Student: A phenylalanine sits in a loop of the target, a DUF934 domain-containing protein from Methylococcales, where a 94-residue minibinder meets it.

The target sequence is: MRLIKNREIITDSWTPIADDTTIPSGNIIVTYNRWLIDKETLLNHAGEIGVSINIEDDFDTLLSDLEHFSLIALNFAVFTDGRNFSRAQLLRDRYQFKGEIRAVGEFHRDQVYYLNRVGFNAFELTNEDDTQAEGMLSALDEFSVYYQ

The starting binder is: GFGGVSPEVREEIKRRLREIIKVLRELIENPESEEKKRELLRLLEELVEYMEKNAPQLKGSALYKYAKFMKDNIDLAREDARYYALMLEYYLNQ

The predicted pose of the binder on its target:
Amino acid sequence: MRLIKNREIITDSWTPIADDTTIPSGNIIVTYNRWLIDKETLLNHAGEIGVSINIEDDFDTLLSDLEHFSLIALNFAVFTDGRNFSRAQLLRDRYQFKGEIRAVGEFHRDQVYYLNRVGFNAFELTNEDDTQAEGMLSALDEFSVYYQ
Amino acid sequence: GFGGVSPEVREEIKRRLREIIKVLRELIENPESEEKKRELLRLLEELVEYMEKNAPQLKGSALYKYAKFMKDNIDLAREDARYYALMLEYYLNQ
Repeated sequence: MRLIKNREIITDSWTPIADDTTIPSGNIIVTYNRWLIDKETLLNHAGEIGVSINIEDDFDTLLSDLEHFSLIALNFAVFTDGRNFSRAQLLRDRYQFKGEIRAVGEFHRDQVYYLNRVGFNAFELTNEDDTQAEGMLSALDEFSVYYQ
Repeated sequence: GFGGVSPEVREEIKRRLREIIKVLRELIENPESEEKKRELLRLLEELVEYMEKNAPQLKGSALYKYAKFMKDNIDLAREDARYYALMLEYYLNQ
């Protein structure tokens, strides 16, 4: 899986984990449901823990466990829903979360500059060709040029 | 953005967007205003109706989808007014 992080195209070093699979070694991303079920085991995991969050997940409860996560992936079910903007801003401004905030799912290139401004520093790529990546990088540079 | 619409329709959509952005900014400053929430809903309903009648080719556009989503989810539009003001301003300047 490729992503844009800090304006660079990189290969993802994190392993997303399905709810019913064995926990592998290394840096892993679990669903919030899996975290709640397996928290005791995951707290003993040697690698870093990331969490994938859907809109329907209880975000307020997640904030009480925030110290355990190095990465929060916010899933966009539809790009017009603004709650992940607010969630990222809350994580950065109120809770001082220093880890990776990753946009995944159905976000739109028009949003990428503003997602970055509220705290997202990683953007998942779904296509194997470079057109998607070039579009997102261009969107970040385009706004930078117009607002200097 | 506004591909396929006449200049007159484009400018009317932009005029309506400016009104909506103004109310969104007022909601940023006073998030609990029921008066401004009702005004926002009315403006969104009018914009969606205007676009459906006068710019149906834009029903697939991000702008239309934002307006429709906000209309259908007015409490979220109020809660996230800063986000929607920024995105609508982006489209206003296209």

What surrounds that ring?

Tutor: That is the target's F79, in a loop running from V78 to D81. Nearby target helices supply G82, R83, F85, S86, D110, Q111 and Y114. The binder faces them with helices 3 and 4. Every structure and outcome here comes from a model's prediction, with no laboratory measurement. Each trial makes swaps in the incumbent, the best binder so far.

Student: The first trial is L76I with D80N, in helix 4. L76 rests on the target's R83. D80 touches target G82 and hydrogen-bonds to S86 and the R83 backbone, close to the target's D81. What happens?

Tutor: The pair comes out ahead in the prediction and becomes the incumbent. Both new residues lie against R83, and N80 keeps the S86 bond, though binder Y83 loses its bond to the target's F79 backbone. Removing a negative charge near D81 plausibly helps, but neither swap is tested alone.

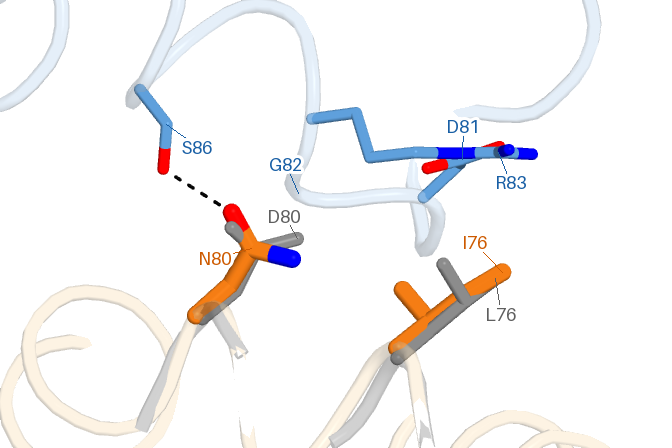
D80N and L76I near target D81, G82, R83 and S86, with old side chains gray, new ones orange and target residues blue. The close-ups each come from a single predicted structure, whose polar contacts are dashed; the text follows the consensus of the predictions, so the two can differ.

Student: What about F69Y with Y91F? F69, in helix 3, covers the target's V78, T80 and D81, while Y91, in helix 4, touches and hydrogen-bonds to target D110.

Tutor: This design is inferior by the score. Y69 keeps its neighbors and adds a bond to D81, but F91 has no lasting contact. Losing the hydroxyl that reaches D110 may outweigh the new bond, although either swap could be responsible.

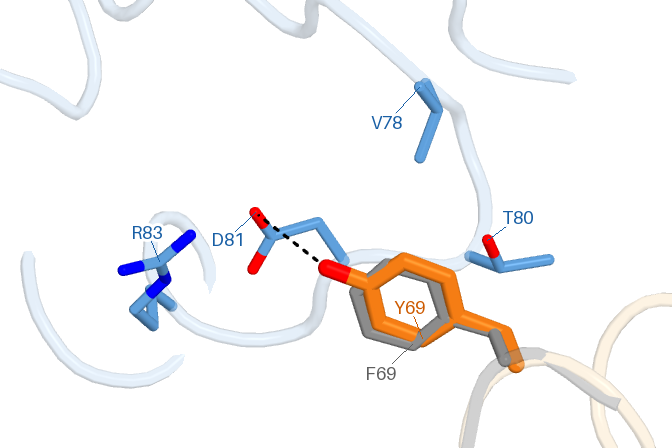
F69Y beside target V78, T80, D81 and R83.

Student: And Y66W? In helix 3, Y66 lies against the target's F79 and T80 and hydrogen-bonds to its Q111.

Tutor: It comes out behind. Tryptophan still meets F79 and T80 but makes no bond to Q111. The bulkier ring probably fits less well, and it has no hydroxyl to offer.

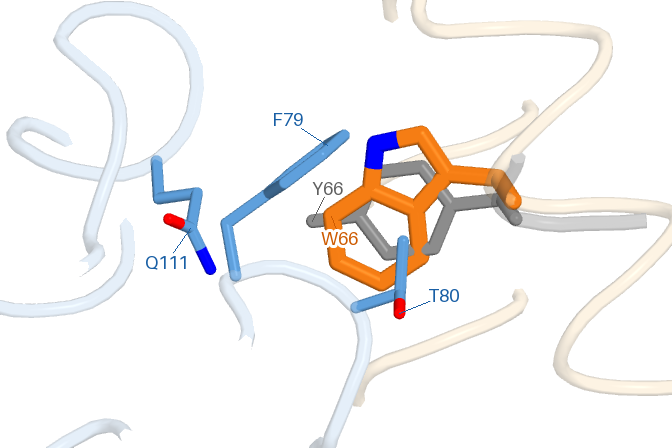
Y66W with target F79, T80 and Q111.

Student: Next are Y83W and M87Q, in helix 4. Y83 sits on the target's G82 and F85 and bonds to Q111. M87 spans target D110, Q111 and Y114.

Tutor: The prediction puts them behind the incumbent. W83 retains only F85, Q87 merely grazes methionine's partners, and binder Y91 no longer packs against D110. An oversized ring and a polar replacement for methionine could each loosen this patch.

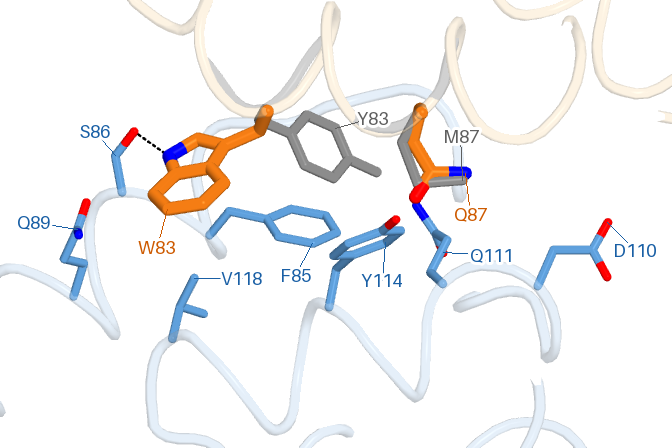
Y83W and M87Q among target F85, S86, Q89, D110, Q111, Y114 and V118.

Student: How do F69L and E89M fare? F69 covers the target's V78, T80 and D81, and E89, in helix 4, has no regular partner.

Tutor: They are far inferior by the score. L69 reaches only T80, and M89 just brushes target Q148. Binder M87 also loses target Y114, despite small gains elsewhere. Leucine seems too small to cover the loop as a ring does, though E89M may share the blame.

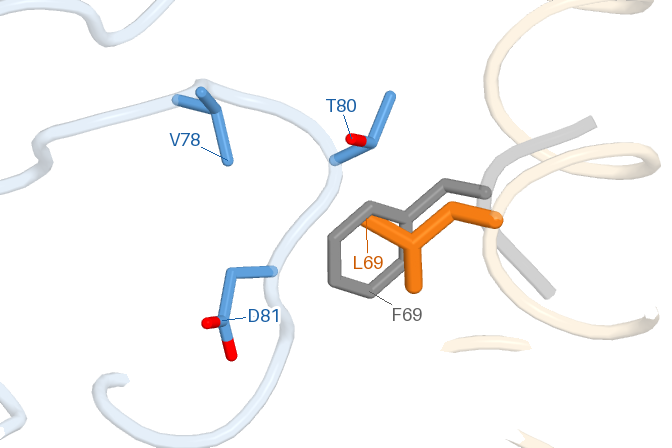
F69L against target V78, T80 and D81.

Student: Then E89I with Y90F? E89 still has no partner, while Y90, also in helix 4, touches the target's D110 and Y114 and hydrogen-bonds to D110.

Tutor: The result is about level, so the incumbent stays. F90 gives up the bond but keeps both neighbors and adds target Y147. I89 skims target Y146, and binder M87 loses Q111. Either the hydroxyl matters little or the gains and losses cancel.

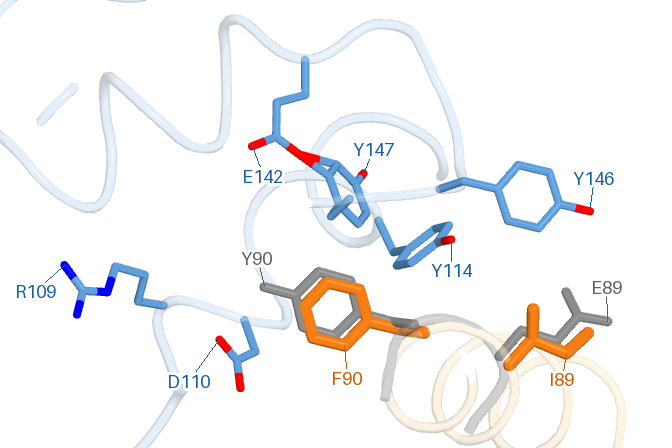
Y90F and E89I near target R109, D110, Y114, E142, Y146 and Y147.

Student: Suppose the swaps are A62P and Y90H. A62, in helix 3, touches the target's F79, and Y90 has its contacts with D110 and Y114.

Tutor: That design is superior by the score and takes over as incumbent. P62 stays on F79, while H90 leans on Y114 and hydrogen-bonds to it. Binder Y66 loses its bond to Q111. Proline may offer F79 a rigid nonpolar surface, and histidine's small polar ring may suit Y114, but the credit cannot be divided.

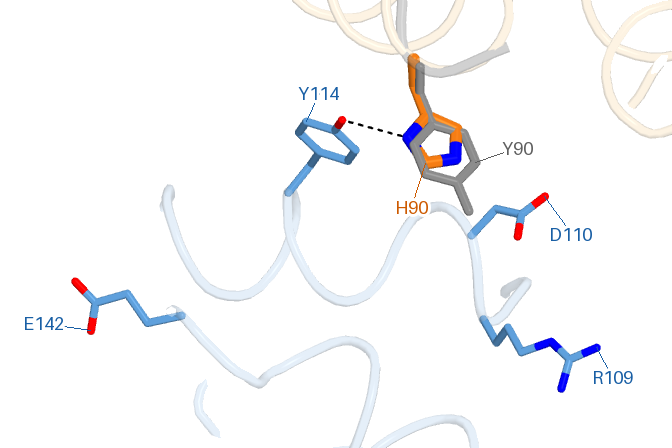
Y90H with target R109, D110, Y114 and E142.

Student: What of P62V with H90F? P62 rests on the target's F79, and H90 touches and bonds to target Y114.

Tutor: They come out far behind. V62 touches F79 and target H108, and binder Y66 regains its Q111 bond, but F90 leaves Y114 for target D110 and Y147. Losing Y114 or proline's rigidity could explain it. Phenylalanine at 90 appeared in a level trial earlier, so it need not be harmful in itself.

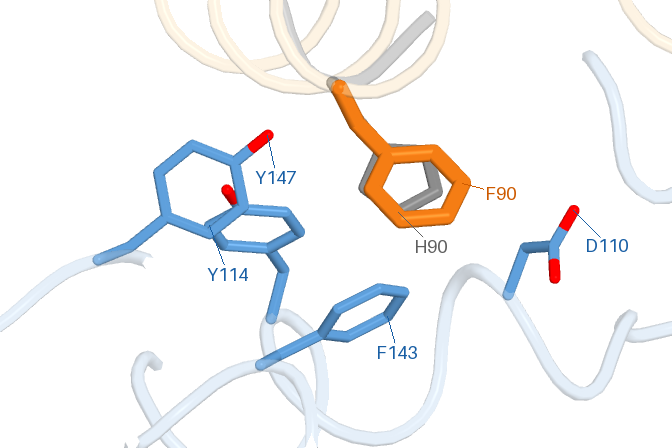
H90F near target D110, Y114, F143 and Y147.

Student: And P62V with Y66S? P62 touches the target's F79, and Y66 touches both F79 and T80.

Tutor: By the score, this is far inferior. V62 reaches target F79, H108 and D110, but S66 hardly meets T80. Binder L86 loses target F85, and M87 loses Q111 and Y114. Removing the ring probably leaves a gap beside F79, though valine is common to both of these large drops.

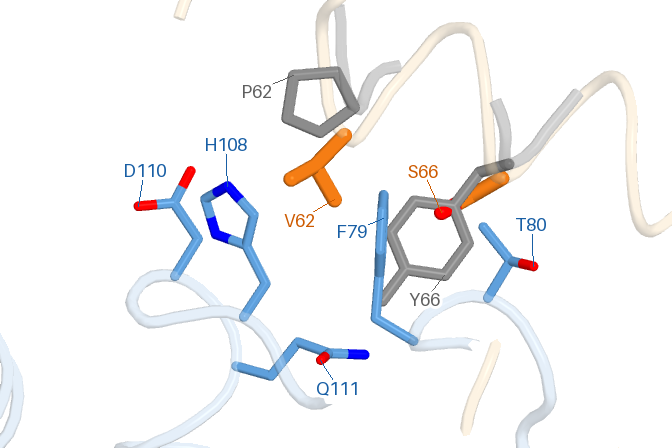
P62V and Y66S with target F79, T80, H108, D110 and Q111.

Student: Now K65E and I76F. K65, in helix 3, lies along the target's F79, and I76 touches target R83.

Tutor: The pair falls far behind in the prediction. The model cannot place this binder with confidence, so no contacts explain the result. Reversing a charge beside F79 or crowding R83 might matter, but both are guesses.

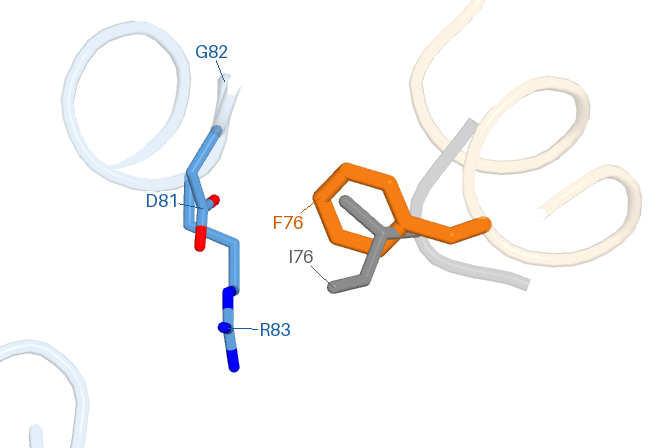
I76F near target D81, G82 and R83.

Student: What does L86Q do? L86, in helix 4, contacts the target's F85 and Y114.

Tutor: It is inferior by the score. Q86 keeps Y114 but loses F85, and the design trails even with binder Y66 bonding to Q111 again. A nonpolar side chain likely suits these two aromatic rings better than an amide does.

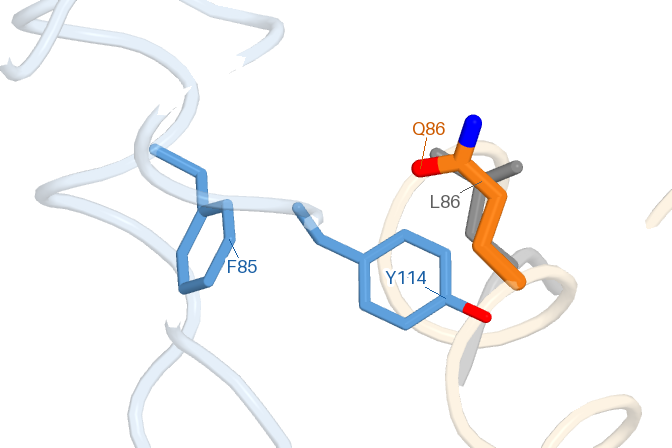
L86Q with target F85 and Y114.

Student: And Y83F? The binder's Y83 sits on target G82 and F85, with its hydroxyl bonded to Q111.

Tutor: It comes out ahead and is the new incumbent. F83 keeps G82 and F85, and binder Y66 now bonds to Q111 instead. This single swap suggests that the ring is what counts here. Dropping the hydroxyl may spare the cost of burying a polar group, or leave Q111 free for Y66.

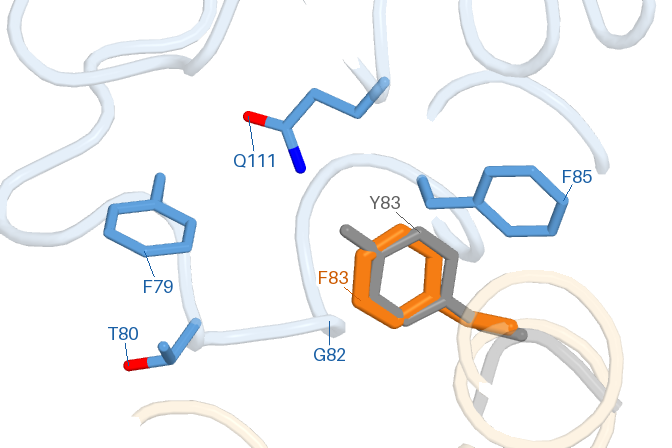
Y83F among target F79, T80, G82, F85 and Q111.

Student: Take Y66L with N80Y. Y66 touches the target's F79 and T80 and bonds to Q111. N80 touches target G82 and R83 and bonds to S86.

Tutor: The prediction leaves them far behind. Both new residues stay in contact, but both hydrogen bonds vanish. Binder I76 also loses R83, and binder Y84 stops packing against G82. Tyrosine may be too bulky at 80, though its effect cannot be separated from that of Y66L.

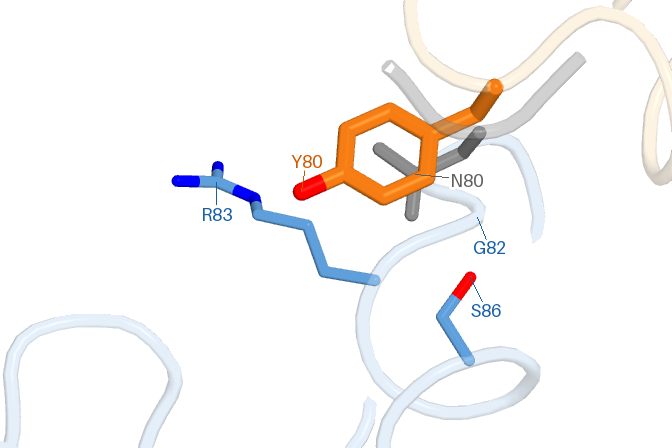
N80Y with target G82, R83 and S86.

Student: What about N80L alone, at that same spot by the target's G82, R83 and S86?

Tutor: It is far inferior by the score. Leucine still touches G82 and R83 but cannot bond to S86. Binder Y84 loses its packing on G82, L86 loses F85, and H90 loses its Y114 bond while gaining contact with D110. Leucine is close to asparagine in size, so the polar amide appears to help seat helix 4.

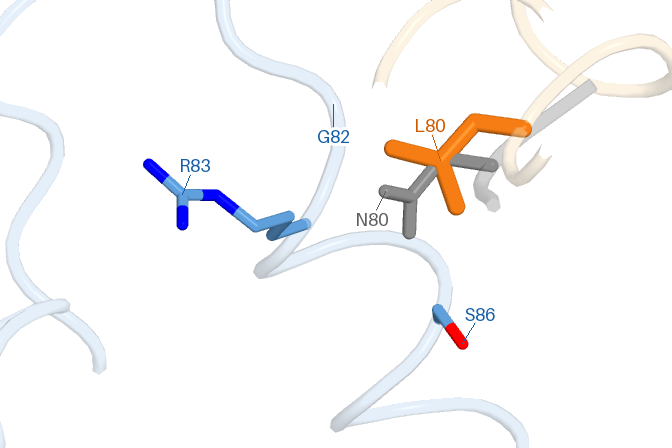
N80L with target G82, R83 and S86.

Student: Then M87Y and Y91R? M87 spans the target's D110, Q111 and Y114, and Y91 touches and bonds to D110.

Tutor: They come out far behind. Y87 hydrogen-bonds to D110 and R91 forms a salt bridge with it, but position 87 loses Q111 and Y114. Binder P62 loses its contact with target H108, and L86 loses F85. Extra polar bonds to one aspartate apparently cannot replace the broader packing.

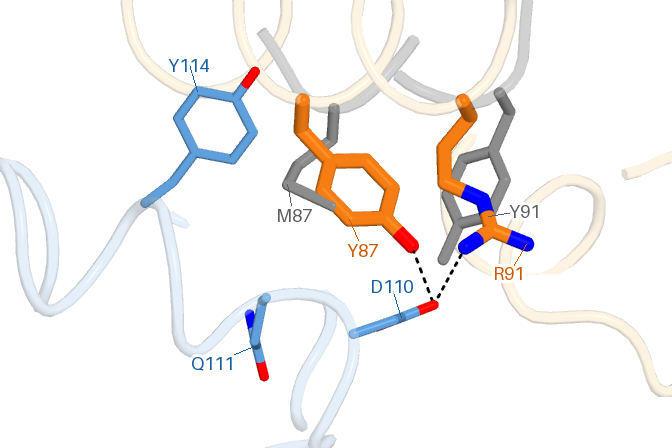
M87Y and Y91R with target D110, Q111 and Y114.

Student: And Y84V? In helix 4, Y84 rests on the target's G82 and hydrogen-bonds to the backbone of T80 and G82.

Tutor: That swap is far inferior by the score. V84 makes no consistent contact, and again binder P62 loses H108 and L86 loses F85. Valine lacks both the reach and the hydroxyl, so tyrosine probably anchors the binder to the loop's backbone.

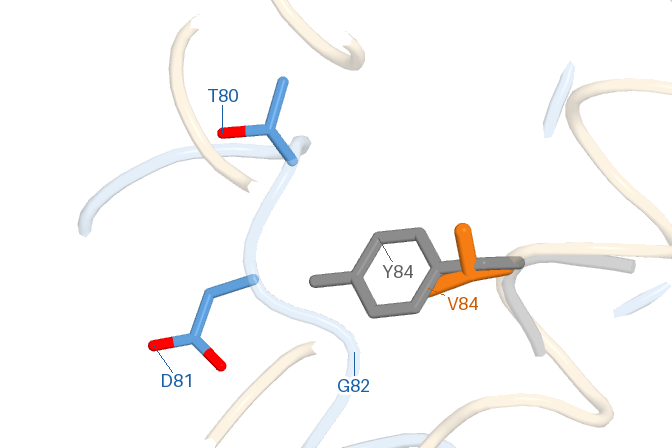
Y84V near target T80, D81 and G82.

Student: Which design is best overall?

Tutor: The one carrying A62P, L76I, D80N, Y83F and Y90H. It comes out far ahead of the start, and its predicted interface is confident.

Its sequence is: GFGGVSPEVREEIKRRLREIIKVLRELIENPESEEKKRELLRLLEELVEYMEKNAPQLKGSPLYKYAKFMKDNIDIARENARFYALMLEHYLNQ

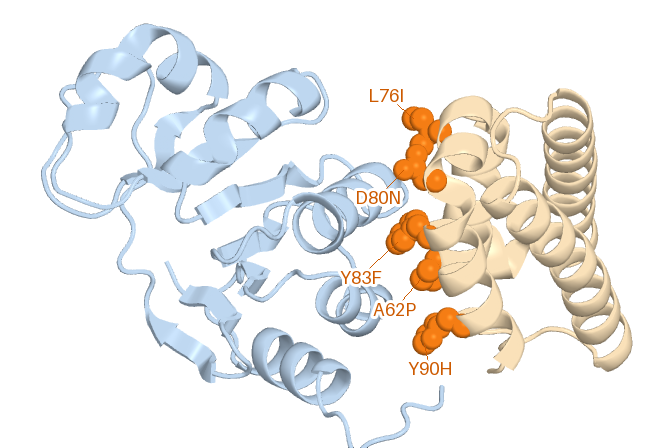
The whole final complex, with the target pale blue, the binder pale orange and side chains that differ from the start as orange spheres.

Student: So what does this target want from a binder?

Tutor: The predictions favor covering the target's F79 loop with the binder's Y66 and F69 rings, flanked by P62 and K65. They favor polar groups in specific places: binder Y84 for the T80 and G82 backbone, and the neutral amide of N80 for S86. Binder F83, L86 and M87 should give nonpolar packing across the target's G82, F85 and Y114. Binder I76 on R83, H90 on Y114 and Y91 on D110 complete the interface, though these, like P62, K65, F69 and M87, are only ever changed in pairs.

The predictions argue against shrinking the rings at binder positions 66, 69 and 84, putting tryptophan at 66 or 83, placing leucine or tyrosine at 80, or using glutamine at 86 or 87. Avoid, too, trading broad packing for an extra hydrogen bond or salt bridge.